Side-chain swaps in a nanobody against a DUF1934 protein

The target is a DUF1934 domain-containing protein from the Terrabacteria group.

Target sequence: MNEKVRVYIEGIVRDGDDISPITTKAVGVYRNFKGRHIIRYKEPENEENKASINTIKISSGQVEMIKKGENSTHMVFDLSKQTYSSYDTPYGSLNFQINTSRINIEEKVREINIHMEYTLSLNDSHISDNQLIIKVTSN

Starting nanobody sequence: QLQLVESGGGLVQAGGSLRLSCTASGSHIGMGWFRQGPGKEREFVAYILRIDGSTYYADSVKGRFTISRDNAKNTLYLQMNSLKSEDTAVYYCAALKIGYNAIVVWGKGTRVTVSS

Predicted complex (target, then binder):
Amino acid sequence: MNEKVRVYIEGIVRDGDDISPITTKAVGVYRNFKGRHIIRYKEPENEENKASINTIKISSGQVEMIKKGENSTHMVFDLSKQTYSSYDTPYGSLNFQINTSRINIEEKVREINIHMEYTLSLNDSHISDNQLIIKVTSN
Amino acid sequence: QLQLVESGGGLVQAGGSLRLSCTASGSHIGMGWFRQGPGKEREFVAYILRIDGSTYYADSVKGRFTISRDNAKNTLYLQMNSLKSEDTAVYYCAALKIGYNAIVVWGKGTRVTVSS
């Protein structure tokens, strides 16, 4: 069963003294499949990016974020282990290490709130400290 | 807000050399050069990763072009040697920011014309 939802994502990237917020607001579709929350949403084309189709998969202890478009991304957040995530960029495919220190998931009747904290590294070299806030709401 | 300013384009004879510069006004995880020739799609030229200075080149420019950077000035360089007519293009600086998403920031471009 598909349900229409609003999706709000705020990413805070801390790279030394540089703090860069990235915000997305979209409308999408929610479904529950075998206890797993699955959110699919489309991001329209803008000045910086082509249109994309995006999926968020939420299960106990793991969040997965998948972007399909001109530049595809696949991120996995897992409290129990280091994960590897891919970014397809105009420069080629980059594979990053993700170490997740926090995943808080709050499930309410019409709302799912996720707060994650993680580090991003490449070839064992630290790149950034990150926070990710995801809010999914239905009418 | 990350912005990119390119310079160094111009007219040069085949076999000659030219150096492009691009200055960034913010943080990024790497910078590179793309080019768009007449009637062609924009294509990758070269990239340098901030963390370890790793470089990547398109096969068509290997051995002729050298990418480098000055971290103190947040400036990217492309040294183009042994230029050929097929190198004629608008050269674009690009910077990559990575968060939960990949964002590419583009410069306005600088024209390079290689005459025979």

All structures and binding effects here are computed rather than measured, and may be mistaken.

1. The swaps S27Y and Y100K are predicted to impair binding severely. In the starting nanobody, Ser27 hydrogen-bonds to target Asp18, while Tyr100 lies against target Ile9, Gly11, Ile22, Met65 and Leu132 and hydrogen-bonds to Thr24. The mutant cannot be placed reliably. A charge in that largely nonpolar pocket is a plausible cause, though neither swap is isolated. The starting design remains the incumbent.

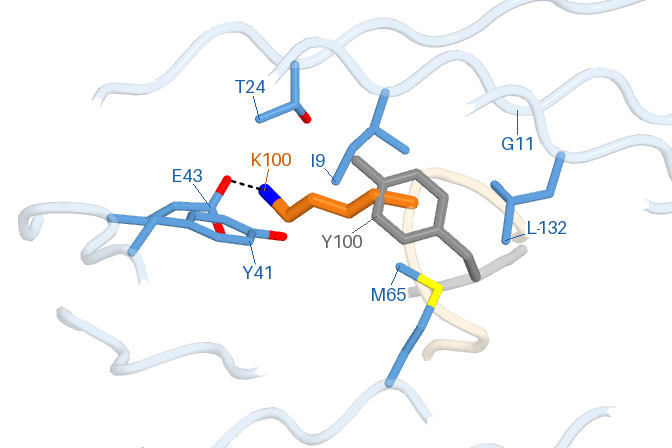
Y100K near target Ile9, Thr24, Met65 and Leu132, with the old side chain gray, the new one orange and target residues blue. Dashes in these pictures mark polar contacts in a single prediction; only those that persist from model to model count as bonds in the text.

2. For G32S with Y47K, the predicted effect is negative. Binder Ser32 gains hydrogen bonds to target Tyr91, and binder Lys47 bonds to that residue's backbone. However, the nanobody's Phe34 and Phe44 lose their packing on Tyr91, suggesting that polar contacts do not make up for its aromatic surroundings.

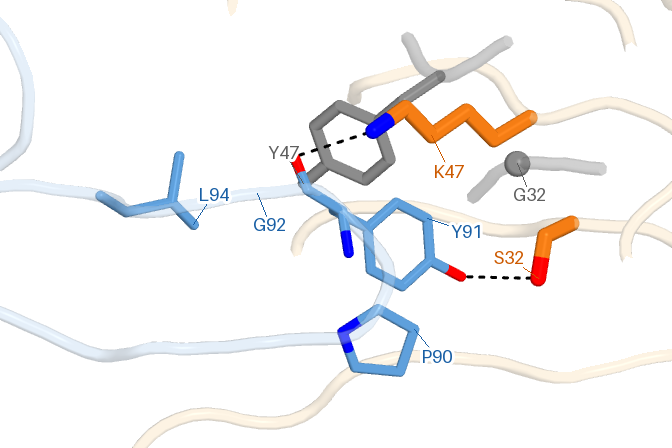
G32S and Y47K beside target Pro90, Tyr91 and Leu94.

3. K97R and V104E together are predicted to improve binding. Binder residue 97 trades a hydrogen bond to target Ser20 for packing on Ile22, while residue 104 leaves target Pro90 and only grazes the surface. The benefit may be indirect: binder Phe44, Leu49 and Tyr56 gain contact with target Pro90, Leu94 and Tyr91, respectively, although other packing nearby is lost. This mutant becomes the incumbent.

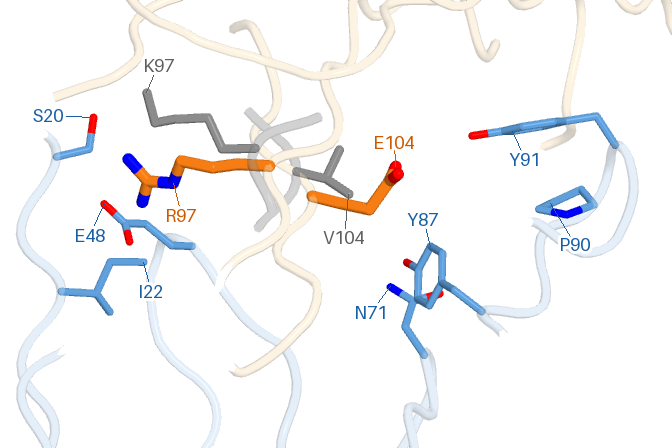
K97R and V104E with target Ser20, Ile22, Tyr87 and Pro90.

4. Combining G26Y with L96I has a strongly negative predicted effect. The incumbent's Gly26 only brushes target Asp18, and its Leu96 rests on target Tyr87. No dependable bound structure emerges for the mutant, so contacts cannot tell whether bulk at 26 or altered branching at 96 is responsible.

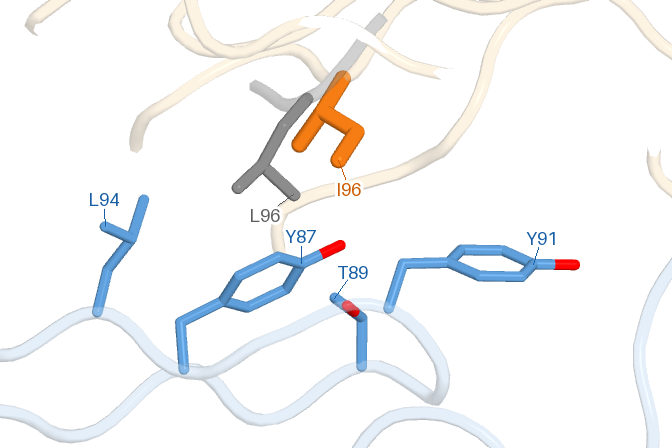
L96I near target Tyr87, Thr89 and Tyr91.

5. The mutant carrying Y47I, G99R and Y100F is predicted to impair binding greatly. Its placement is uncertain, leaving only the old contacts as a guide. It removes a ring from target Tyr91 and the hydroxyl that bonds to target Thr24, and enlarges a glycine whose backbone bonds to target Tyr118. Any of these could matter.

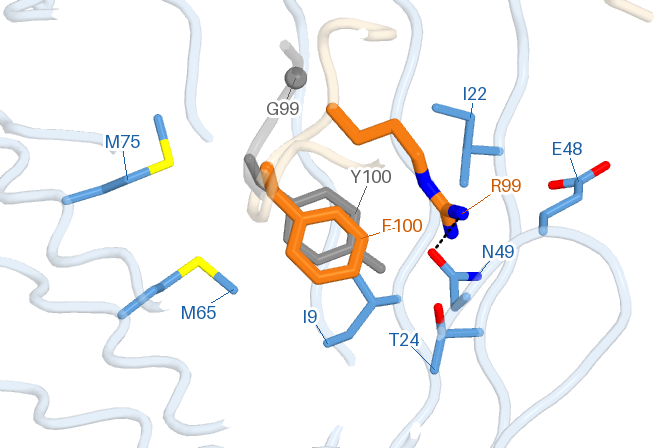
G99R and Y100F among target Ile9, Thr24, Glu48 and Met65.

6. With R50T and I98L, the predicted effect is negative. Binder Thr50 cannot keep the arginine's salt bridge to target Asp15. Binder Leu98 retains packing on target Phe96 and Leu120 and adds Tyr87, but neighbouring Gly99 in the nanobody loses its backbone bond to target Tyr118. The polar losses may outweigh the added packing.

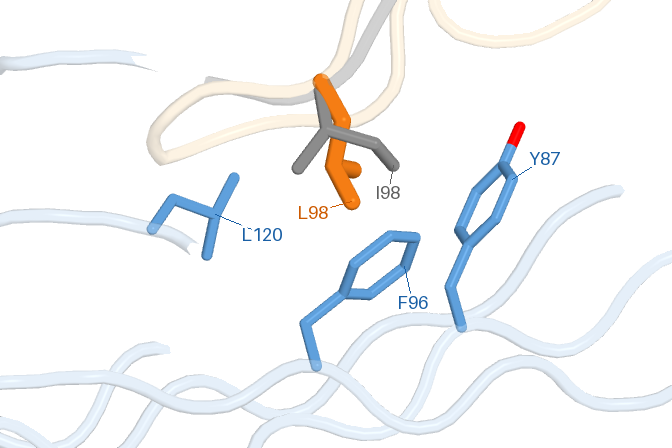
I98L beside target Tyr87, Phe96 and Leu120.

7. Y56F paired with L96I is predicted to impair binding sharply. Without its hydroxyl, binder residue 56 scarcely meets target Tyr91. Binder Ile96 touches target Tyr87 and Thr89, yet further along the loop, Ile98 leaves target Leu120 and binder residues 99 and 100 lose their backbone bonds to target Tyr118. Both mutants containing L96I fare very poorly, hinting that branching next to the backbone disturbs this loop.

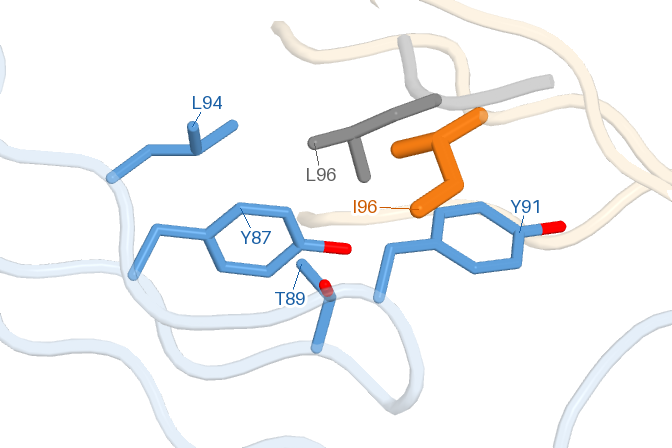
L96I with target Tyr87, Thr89, Tyr91 and Leu94.

8. A negative effect is predicted for R50Y, L96V and N101R. Binder Arg101 exchanges packing on target Lys67 for contact with Ile22, a salt bridge to Glu48 and a hydrogen bond to Asn49. Meanwhile, binder Tyr50 gives up the bridge to target Asp15, and binder Val96 loses target Tyr87. The new contacts apparently fail to compensate.

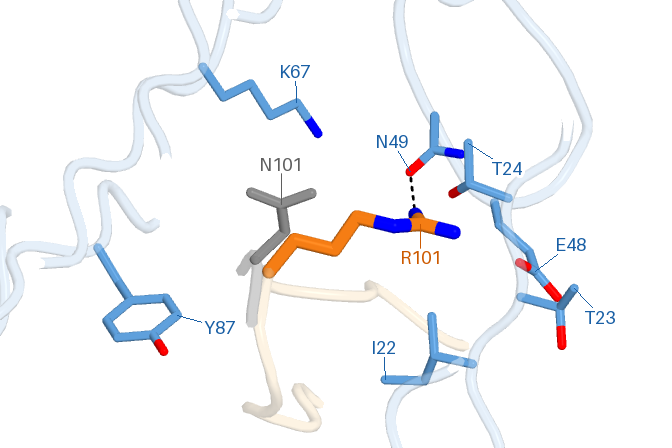
N101R near target Ile22, Glu48, Asn49 and Lys67.

9. Y47L, Y100P and E104Q are predicted to impair binding. Binder Leu47 loses target Tyr91, and Pro100 keeps only part of the tyrosine's pocket, without its hydrogen bonds. The nanobody shifts, its Asn101 taking over contacts with target Ile9 and Thr24, and its Gln104 bonding to target Asn49 and Tyr87. This rearrangement seems an incomplete substitute for the lost rings.

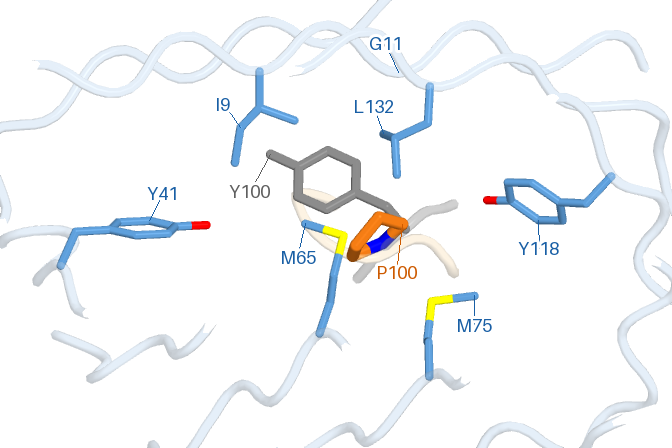
Y100P among target Ile9, Met65, Met75 and Leu132.

10. For Y47F with L96N, the predicted effect is neutral. Binder Phe47 still lies against target Tyr91, suggesting that the hydroxyl at 47 is dispensable. Binder Asn96 keeps contact with target Tyr87 and adds a hydrogen bond, while binder Ile98 moves from target Phe96 and Leu120 to Val13 and Ile127. The incumbent stays.

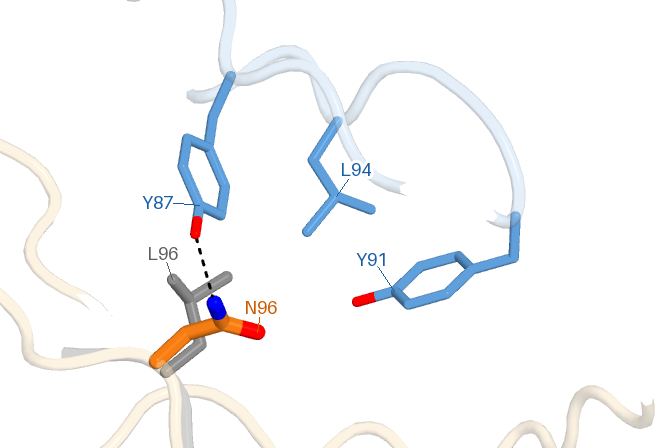
L96N beside target Tyr87, Tyr91 and Leu94.

11. G99S and I103T have a positive predicted effect. Binder Ser99 preserves the backbone bond to target Tyr118, while binder Thr103 leaves target Ile22 and skims Asn49 and Lys67, polar neighbours that may suit it. Binder Trp106 also gains packing on target Glu48. These modest changes do not clearly explain the gain. Both swaps carry forward.

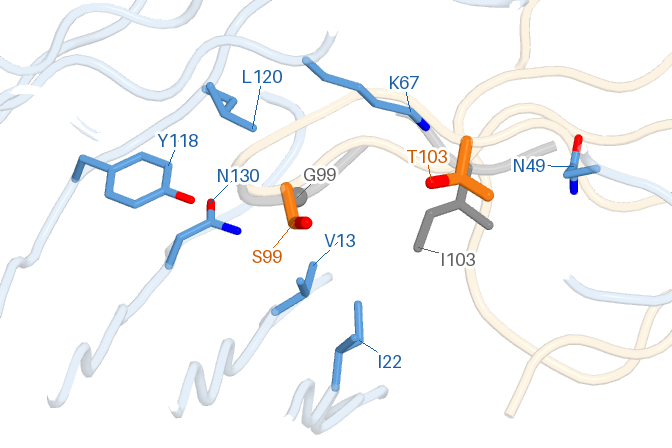
G99S and I103T with target Ile22, Asn49, Lys67 and Tyr118.

12. Together, R50K, N101S and A102I are predicted to improve binding. Binder Lys50 keeps the salt bridge to target Asp15, and binder Ser101 stays against target Lys67. The nanobody's Ile102 retains a backbone bond to Lys67 and extends its packing from target Tyr87 to Thr73 and Phe96, while its Glu104 gains a hydrogen bond to Tyr87. Fuller packing may contribute, but the swaps are not tested separately. All three enter the incumbent.

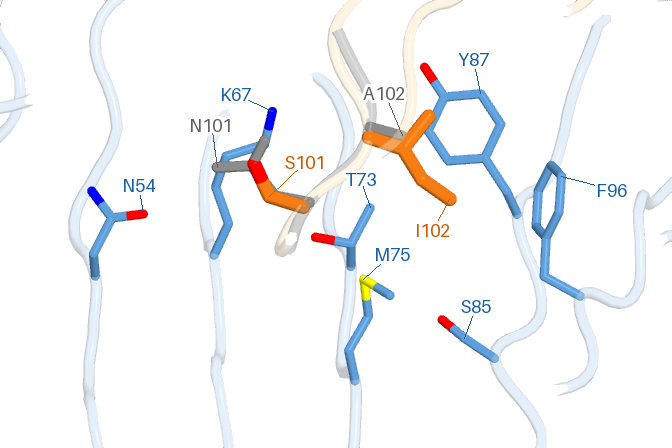
N101S and A102I near target Lys67, Thr73, Tyr87 and Phe96.

13. The predicted effect of L49A with Y100K is strongly negative. The incumbent's Leu49 makes only glancing contact, whereas its Tyr100 sits against target Ile9, Met65 and Leu132 and bonds to Thr24. As with the earlier Y100K mutant, no reliable complex results, strengthening the suspicion that lysine does not suit this pocket.

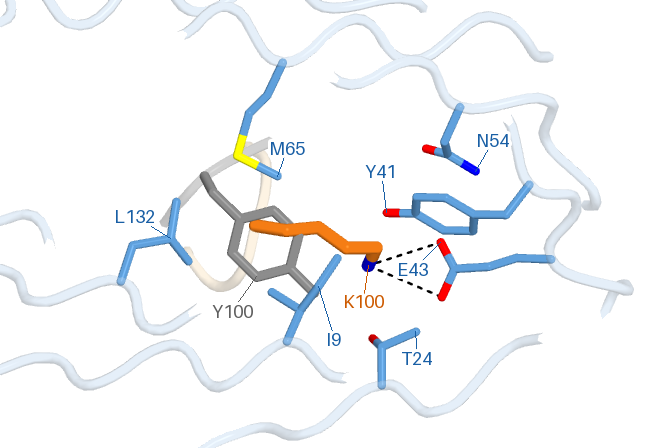
Y100K among target Ile9, Thr24, Met65 and Leu132.

14. I29V and I102Q are predicted to impair binding. Binder Val29 keeps the same partners, target Phe96 and Ile127. Binder Gln102 gains a hydrogen bond to target Thr73 but loses Phe96 and the backbone bond to Lys67, and binder Ser99 lets go of target Tyr118. An amide probably matches this partly aromatic patch less well than isoleucine does.

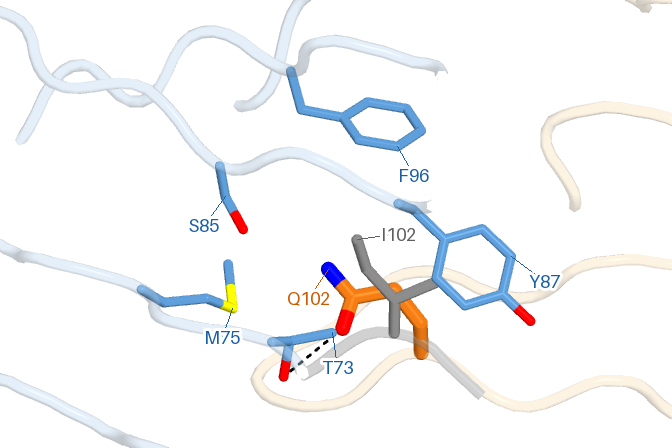
I102Q beside target Thr73, Tyr87 and Phe96.

15. A large negative effect is predicted for I98L, I102G and T103I. Binder Gly102 keeps the backbone bond to target Lys67 but has no side chain to cover Thr73, Tyr87 and Phe96. Binder Leu98 loses target Met75, although binder Ile103 regains target Ile22. Empty space and a more flexible loop could account for the decline.

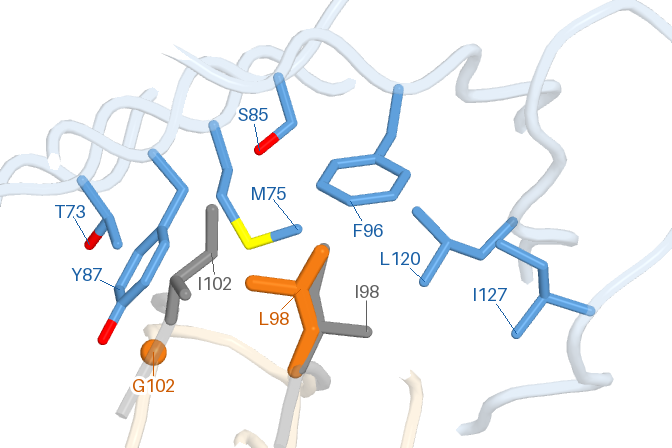
I98L and I102G with target Met75, Tyr87, Phe96 and Leu120.

16. S27R with Y47K is predicted to impair binding. Binder Arg27 trades a hydrogen bond to target Ser20 for a salt bridge to Asp15, but binder Lys50 loses its own bridge there, so the acid merely changes partners. Binder Lys47 leaves target Tyr91, and binder Phe34 leaves target Pro90, which may be the greater cost.

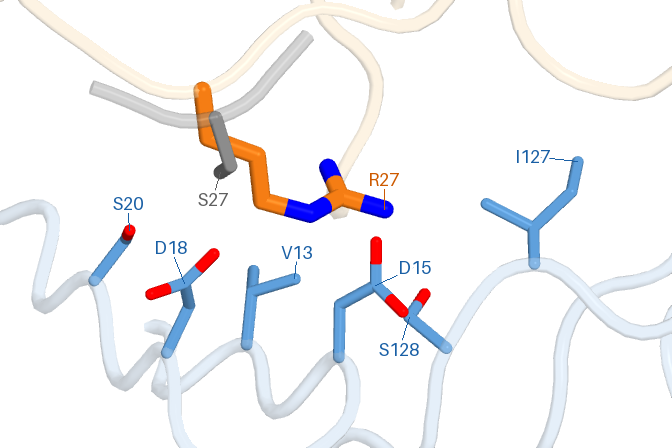
S27R near target Val13, Asp15 and Ser20.

The best design overall is mutant 12, which carries R50K, K97R, G99S, N101S, A102I, I103T and V104E. Its interface is modelled with confidence, and it is predicted to bind far better than the starting nanobody.

Final sequence: QLQLVESGGGLVQAGGSLRLSCTASGSHIGMGWFRQGPGKEREFVAYILKIDGSTYYADSVKGRFTISRDNAKNTLYLQMNSLKSEDTAVYYCAALRISYSITEVWGKGTRVTVSS

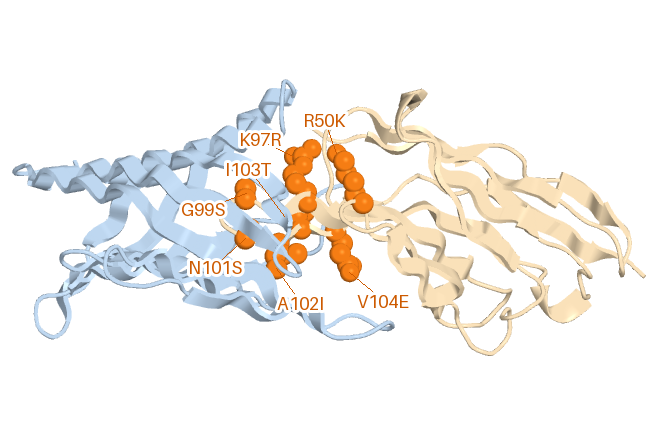
The final complex, with the target pale blue, the nanobody pale orange and side chains that differ from the start as orange spheres.

The predictions favor a binder whose residues 98 to 102 fit closely against the target's strands, though each preference is inferred from combined swaps. Position 100 appears to need tyrosine, with a ring for target Ile9, Met65 and Leu132 and a hydroxyl for Thr24. Isoleucines at 98 and 102 cover the patch around target Phe96, while small residues at 99 and 101 fit alongside the loop's backbone bonds to target Tyr118 and Lys67.

Elsewhere, the favored designs keep binder Phe34, Phe44, Tyr56 and an aromatic residue at 47 around target Pro90 and Tyr91, and offer lysine or arginine at 50 to target Asp15. The predictions disfavor replacing binder Tyr100, removing the ring at 47 or the charge at 50, and placing isoleucine or valine at 96 or glutamine or glycine at 102. New hydrogen bonds and salt bridges seldom appear to repay the loss of these established contacts.